Student: The target is the TrpR-like protein YerC/YecD from Katanobacteria: MPRVSPRPIKKEIEKEITANLGWVFSQLKSEPAAKDFLDDFLTDEERLMLAKRLAVIYLLKEGYSYNKISEALKITPVTIGKIRLISKSGKTRTTEIFNRTGKQLSLKETLSDLGIFRKQRSR

The starting minibinder, with 65 residues, is: SNDSKEVVDFLELVIEALFITFVLDLAEESGSDSEEDIEKLASEADELFDDLIDTFERNIAEENS

Here is the predicted structure of the unmutated complex.
């Protein structure tokens, strides 16, 4: 019986394919190229899932309640709580990347592009 | 072009979403709910995503230098 949790592949292979994915991302030089890659690489459901999870982080930072986020994105409050923990753990590069880049998402525009939120005025 | 900086920001957010999704999948498979369990799973996923992010950032930096 294995002593370590089953990994589907050897560590050396895992590191190589992960690095190759990073290299592929670095070669996407325009937004159309990046969109084309993601359209080929991911299913519609996977793209929506990724968009929802990012939106949870931004909606939490904007002060929306779990209930409002859950209704808007059809994600359970339990899952929202887990996303919050992951983003606030301080151990992830995800939080570091947000802090370092200072990137502000236009959450309204992003969610509108995905058809998730009704257009809400802001001004 | 100026699109390069916008694309880099976009791709970093995609990578973030992938990381979150991966940790959530691990948590669901293990039935993990506690803060300690989630942090442990995130730490395990960090090793995998560090290689991805390091390669992405290194190649972008080399291209700009």
């Amino acid at each position: 019986m294995p002593r370590v949790s089953p990994r589907p592949i050897k560590k050396e292979i895992e590191k190589e394919i992960t690095a190759n994915l990073g290299w592929v991302f670095s070669q996407l030089k325009s937004e159309p190229a990046a969109k084309d890659f993601l359209d080929d690489f991911l299913t519609d459901e996977e793209r929506l899932m990724l968009a929802k999870r990012l939106a949870v982080i931004y909606l939490l930072k904007e002060g929306y309640s779990y209930n409002k986020i859950s209704e808007a994105l059809k994600i359970t409050p339990v899952t929202i709580g887990k996303i919050r923990l992951i983003s606030k753990s301080g151990k992830t590069r995800t939080t570091e990347i947000f802090n370092r880049t200072g990137k502000q998402l236009s959450l309204k525009e992003t969610l509108s592009d995905l058809g998730i939120f009704r257009k809400q005025r802001s001004r | 072009s100026n699109d390069s900086k916008e694309v880099v920001d976009f791709l970093e957010l995609v990578i973030e979403a992938l990381f979150i999704t991966f940790v959530l999948d691990l948590a669901e498979e293990s039935g993990s709910d506690s803060e300690e369990d989630i942090e442990k799973l995130a730490s395990e996923a960090d090793e995998l995503f560090d290689d991805l992010i390091d390669t992405f950032e290194r190649n972008i930096a080399e291209e700009n230098s």

What is the site like?

Tutor: Two binder helices, joined by a loop, lie against a mostly helical surface. The target offers hydrophobic residues such as Phe25, Leu50 and Ile86, alongside basic ones such as Lys15 and Lys82. All structures and binding effects here are computed, not measured.

Student: The first trial is p.Ser32Ala, in the binder's loop, where the backbone hydrogen-bonds to target Lys82. Is the variant a stronger or weaker binder?

Tutor: Neither: it is predicted to be on par, so the start remains the parent sequence, the one we build on. The hydrogen bond survives, presumably because it needs no serine hydroxyl.

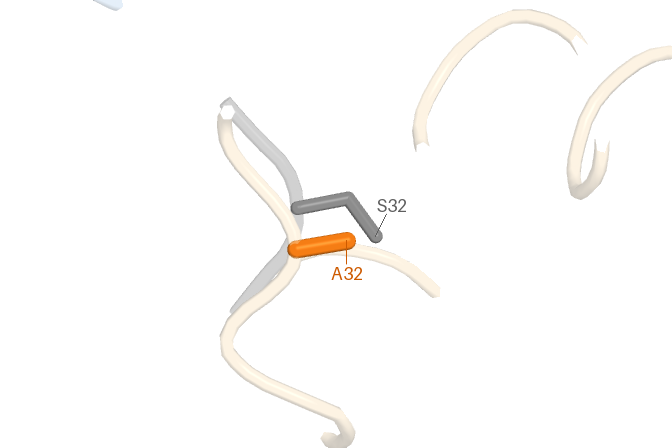
The p.Ser32Ala site, old side chain gray and new orange, with no target residue (blue in other close-ups) near enough to draw. Each close-up shows one of several predicted models, with close polar atoms joined by dashes; the description keeps to bonds found in a majority of the models.

Student: Binder Phe10, in helix 1, touches target Ala34 and Leu38, while Phe56, in helix 2, meets target Gly22, Phe25 and Ser26. Tell me whether p.Phe10Ile with p.Phe56Leu affects binding.

Tutor: It seems to: predicted binding weakens greatly, and both are dropped. Ile10 has no lasting contact, and Leu56 misses target Gly22. Smaller side chains probably fill these surfaces poorly, though either mutation could be responsible.

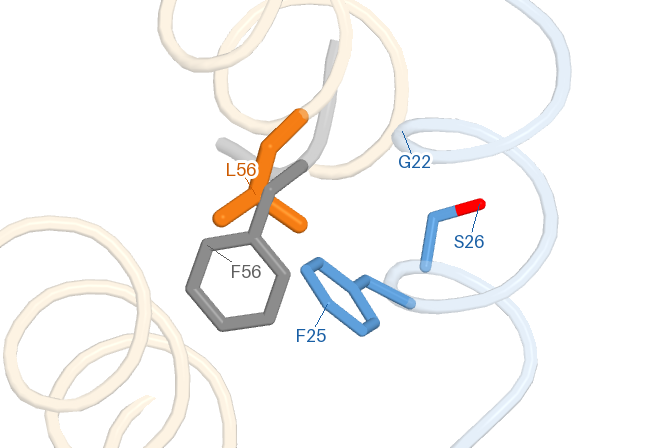
The p.Phe56Leu site with target Gly22, Phe25 and Ser26.

Student: Binder Phe22, in helix 1, has no steady partner. Could you check whether p.Phe22Lys gives the target a stronger binder?

Tutor: Yes, a stronger one is predicted, and it becomes the parent sequence. Lys22 forms a salt bridge with target Glu14, so the gain likely comes from trading an idle ring for a complementary charge.

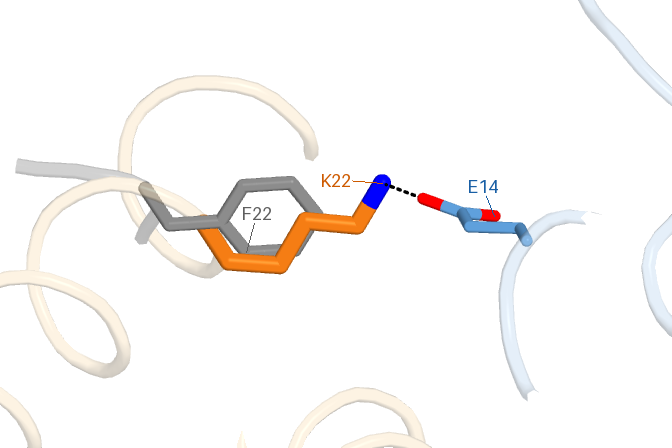
The p.Phe22Lys site with target Glu14.

Student: In helix 2, Ile38 rests on target Leu85 and Ile86, and Leu48 on target Glu14, Lys15 and Thr18. Is p.Ile38Thr with p.Leu48Pro stronger or weaker?

Tutor: Much weaker in the prediction, so neither is kept. Thr38 retains its neighbors, but Pro48 reaches only target Glu14, and adjacent binder residues lose contacts. Proline may distort the helix, although its effect is not isolated.

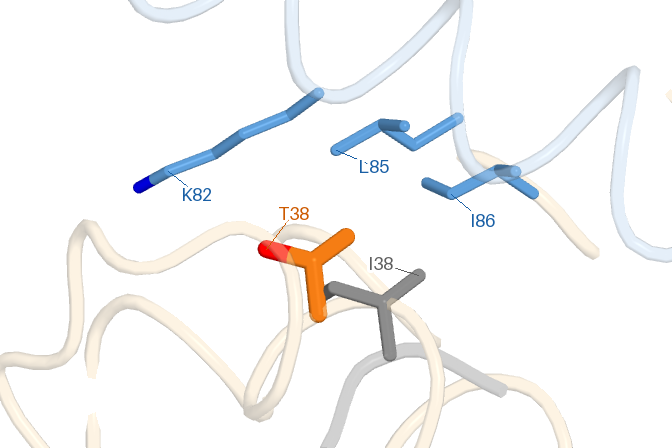
The p.Ile38Thr site with target Lys82, Leu85 and Ile86.

Student: In helix 1, Leu11 contacts target Phe25 and Leu28, while Glu29 has no regular contact. Does p.Leu11Asn with p.Glu29Gln affect binding?

Tutor: It doesn't appear to in the predictions, and the parent sequence stays. Asn11 hydrogen-bonds to the backbone of the same two target residues, perhaps offsetting lost hydrophobic contact. Gln29 only grazes target Val4.

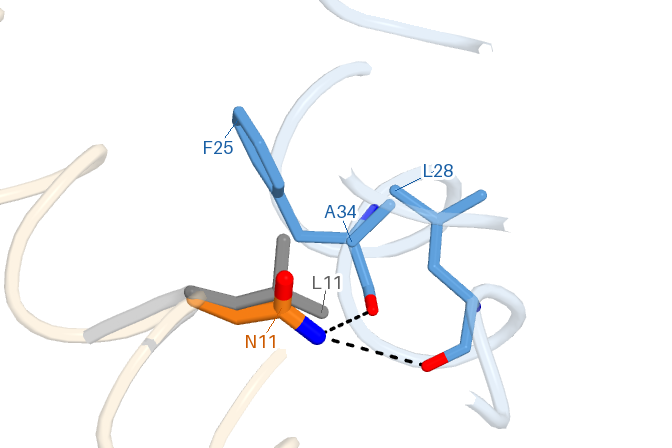
The p.Leu11Asn site with target Phe25, Leu28 and Ala34.

Student: Val7, in helix 1, lies against target Lys29, Ser30 and Glu31, and Leu48 against target Glu14, Lys15 and Thr18. Does p.Val7Ser with p.Leu48Gln make a stronger partner?

Tutor: No, a computed equivalent, which is not kept. Ser7 hydrogen-bonds to the backbone of target Leu28. That may compensate for Gln48 merely brushing target Thr18 and binder Lys22 losing its salt bridge.

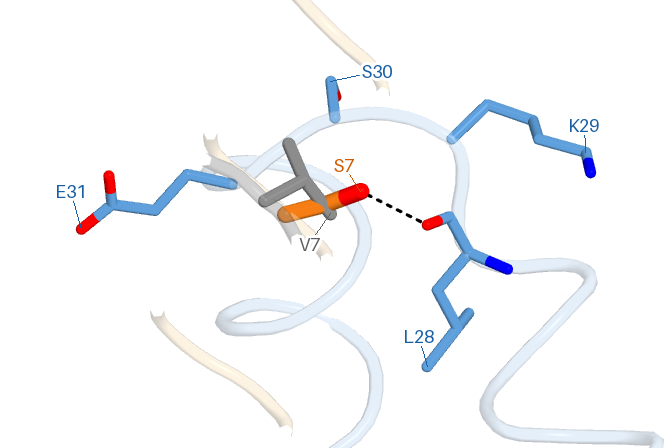
The p.Val7Ser site with target Leu28, Lys29, Ser30 and Glu31.

Student: In helix 2, Asp51 forms a salt bridge with target Lys15, and Thr55 touches target Trp23. Is p.Asp51Asn with p.Thr55Ala stronger or weaker?

Tutor: Neither: modelled binding is about level, so the parent sequence stands. Asn51 meets target Ala19 instead, and Ala55 makes only glancing contacts. The bridge may add little, as is common near solvent.

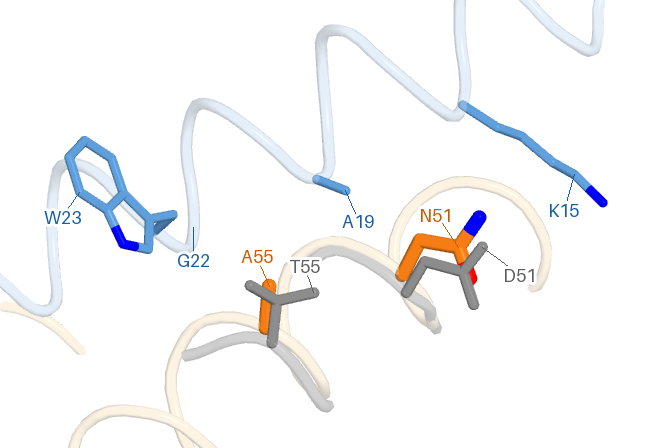
The p.Asp51Asn and p.Thr55Ala sites with target Lys15, Ala19, Gly22 and Trp23.

Student: Tell me whether p.Asp51Val alone, replacing that same partner of target Lys15, affects binding.

Tutor: It isn't predicted to, and Asp51 stays. Valine sits against target Lys15 and Ala19, suggesting that nonpolar contact can stand in for the charge pair.

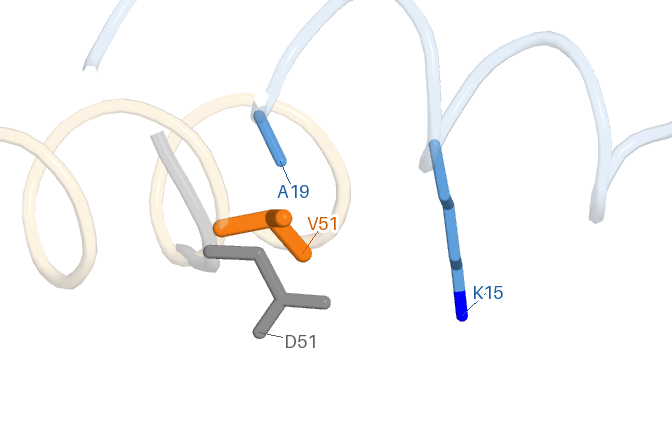
The p.Asp51Val site with target Lys15 and Ala19.

Student: Leu11 touches target Phe25 and Leu28. Glu16, also in helix 1, touches target Thr92 and holds target Arg93 by a salt bridge and a bond to its backbone. Could you check whether p.Leu11Ile with p.Glu16Asp makes a stronger partner?

Tutor: Yes, predicted binding is stronger, and both join the parent sequence. Ile11 keeps target Phe25. Asp16 gives up the bridge but hydrogen-bonds to the backbone of target Arg93 and Thr94, and to the Thr94 side chain. The shorter acid may fit there better, though the credit cannot be divided.

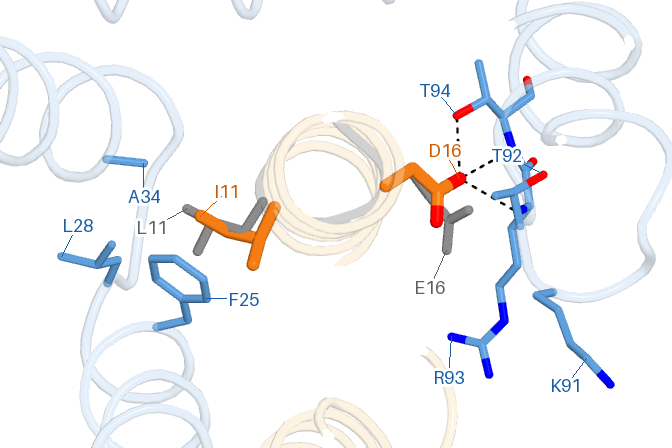
The p.Leu11Ile and p.Glu16Asp sites with target residues including Phe25, Leu28, Thr92, Arg93 and Thr94.

Student: Asp33, in the loop, forms a salt bridge with target Lys82, and Glu35, in helix 2, leans on target Leu85. Is p.Asp33Ala with p.Glu35Leu stronger or weaker?

Tutor: Far weaker by prediction, and both are discarded. The variant cannot be placed reliably, so no contacts explain it. Removing two acids near a basic residue may contribute.

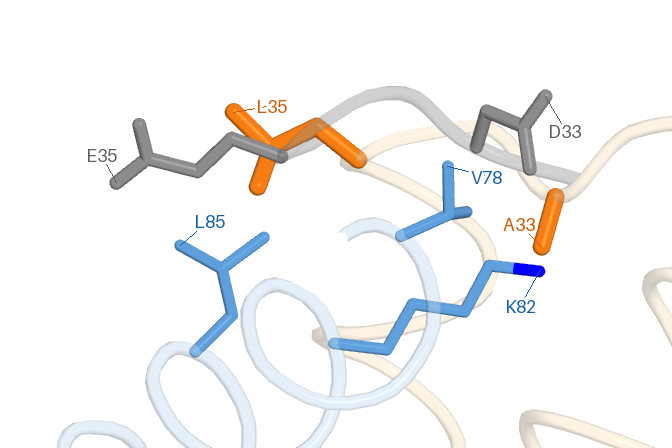
The p.Asp33Ala and p.Glu35Leu variant laid onto the parent sequence's pose, with target Val78, Lys82 and Leu85.

Student: Leu18, in helix 1, contacts target Phe25 and Leu50. Does p.Leu18Phe affect binding?

Tutor: Not appreciably, as modelled, so Leu18 stays. The ring also reaches target Phe41 and Leu42, and the contacts do not explain why that brings no gain.

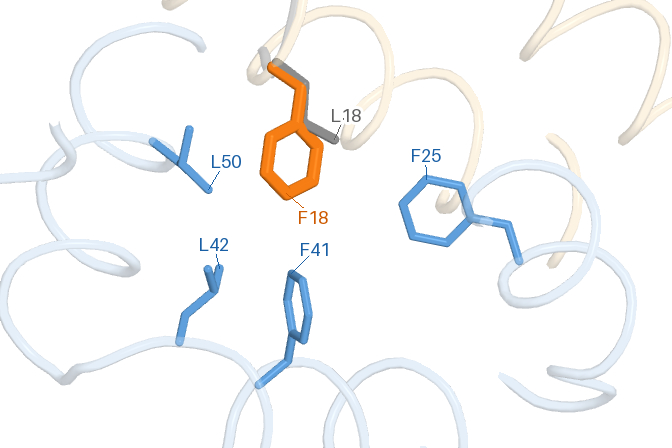
The p.Leu18Phe site with target Phe25, Phe41, Leu42 and Leu50.

Student: Ala17, in helix 1, sits against target Leu50 and Leu54, and Phe56 against target Gly22, Phe25 and Ser26. Does p.Ala17Tyr with p.Phe56His give a stronger partner?

Tutor: No, a far weaker one is expected, and the parent sequence stays. There is no trustworthy bound arrangement to inspect. Tyrosine may crowd its site, or the more polar histidine may replace phenylalanine poorly.

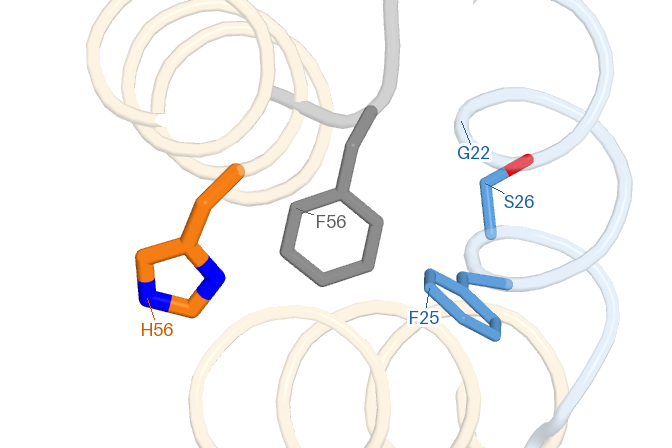
The p.Phe56His site, laid onto the parent sequence's pose, with target Gly22, Phe25 and Ser26.

Student: Glu39, in helix 2, has no persistent target contact. Is p.Glu39Gln stronger or weaker?

Tutor: Neither: it is predicted to be comparable and is not retained. Gln39 hydrogen-bonds to the backbone of target Leu85 and touches target Ser89, perhaps just replacing bonds to water.

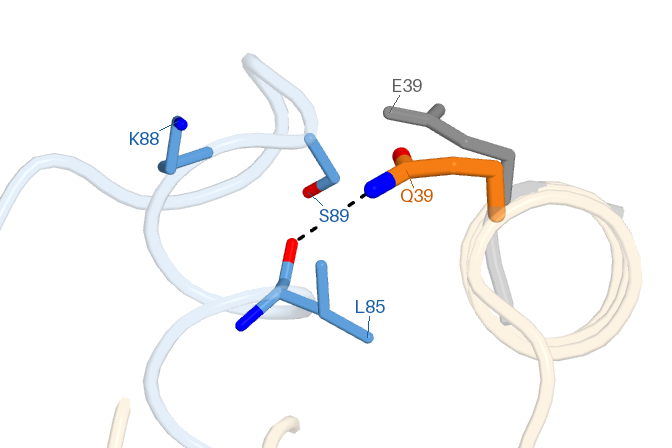
The p.Glu39Gln site with target Leu85, Lys88 and Ser89.

Student: In helix 2, Asp46 touches target Lys91, and Leu52 meets target Thr18, Leu21 and Gly22. Tell me whether p.Asp46Gly with p.Leu52Ile affects binding.

Tutor: Computed binding hardly changes, so neither carries forward. Gly46 scarcely reaches target Lys91, but binder Asp50 pairs with it, and Ile52 contacts target Thr18 and Phe25. The exchanges may roughly cancel.

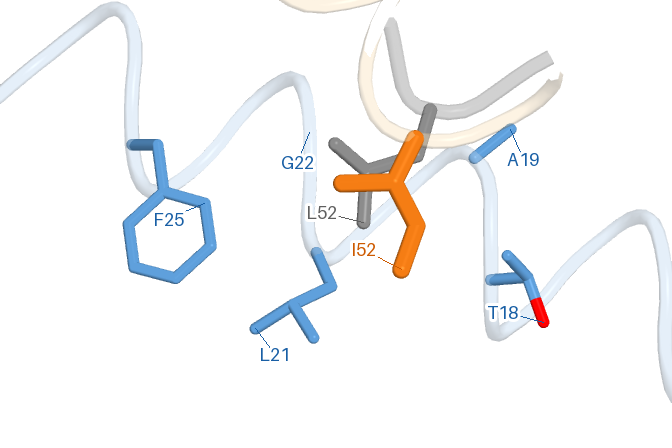
The p.Leu52Ile site with target Thr18, Ala19, Leu21, Gly22 and Phe25.

Student: Binder Phe10 now touches target Glu31, Ala34 and Leu38, and Ala17 still meets target Leu50 and Leu54. Could you check whether p.Phe10Asn with p.Ala17Phe gives a stronger partner?

Tutor: No, the prediction is a weaker one, and both are dropped. Asn10 has no stable contact, while Phe17 meets target Met49, Leu50 and Arg53, and binder Leu18 and Ile20 lose contacts there. The missing ring, crowding by the new one, or both could explain it.

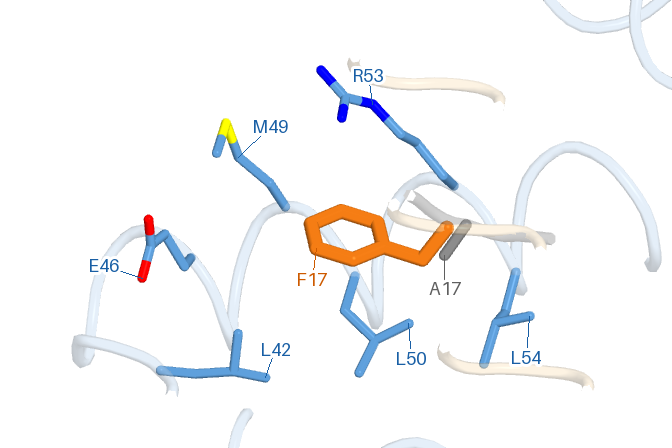
The p.Ala17Phe site with target residues including Met49, Leu50, Arg53 and Leu54.

Student: Ala42, in helix 2, just skims target Ser89 and Lys91, and Leu52 meets target Thr18, Leu21 and Gly22. Is p.Ala42Ile with p.Leu52Met stronger or weaker?

Tutor: Stronger, as predicted, and both are kept. Ile42 settles against target Ile86 and Ser89, while Met52 keeps leucine's contacts and adds target Ala19 and Phe25. Both plausibly fill spare room, though neither is tested alone.

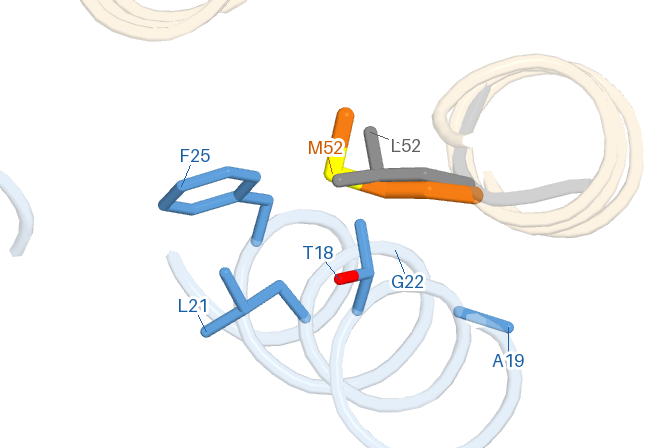
The p.Leu52Met site with target Thr18, Ala19, Leu21, Gly22 and Phe25.

Student: Which design is best overall?

Tutor: The one carrying p.Leu11Ile, p.Glu16Asp, p.Phe22Lys, p.Ala42Ile and p.Leu52Met. Its interface is confidently modelled, and its predicted binding is far better than the start's. Its sequence is: SNDSKEVVDFIELVIDALFITKVLDLAEESGSDSEEDIEKLISEADELFDDMIDTFERNIAEENS

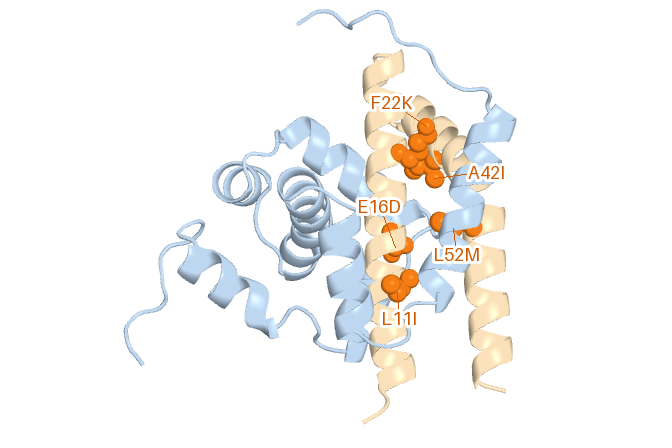
The final complex, target pale blue and binder pale orange, with side chains that differ from the start as orange spheres.

Student: What does this target want from a binder?

Tutor: The predictions favor a hydrophobic face with well-placed polar partners. That means Phe10 against target Ala34 and Leu38, Phe56 and Met52 around target Gly22 and Phe25, a small Ala17 beside target Leu50, and Ile42 on target Ile86. Binder Lys22 supplies a positive charge for target Glu14, and Asp16 a short acid for the backbone of target Arg93 and Thr94. Binder positions 11 and 51 tolerate both polar and nonpolar residues, and extra contacts at 18 or 39 bring no clear predicted gain.

The predictions disfavor variants that replace Phe10 or Phe56, put a bulky ring at 17, strip the acids from 33 and 35, or combine Thr38 with a helix-breaking Pro48. These warnings all come from paired mutations, so each position's share remains uncertain.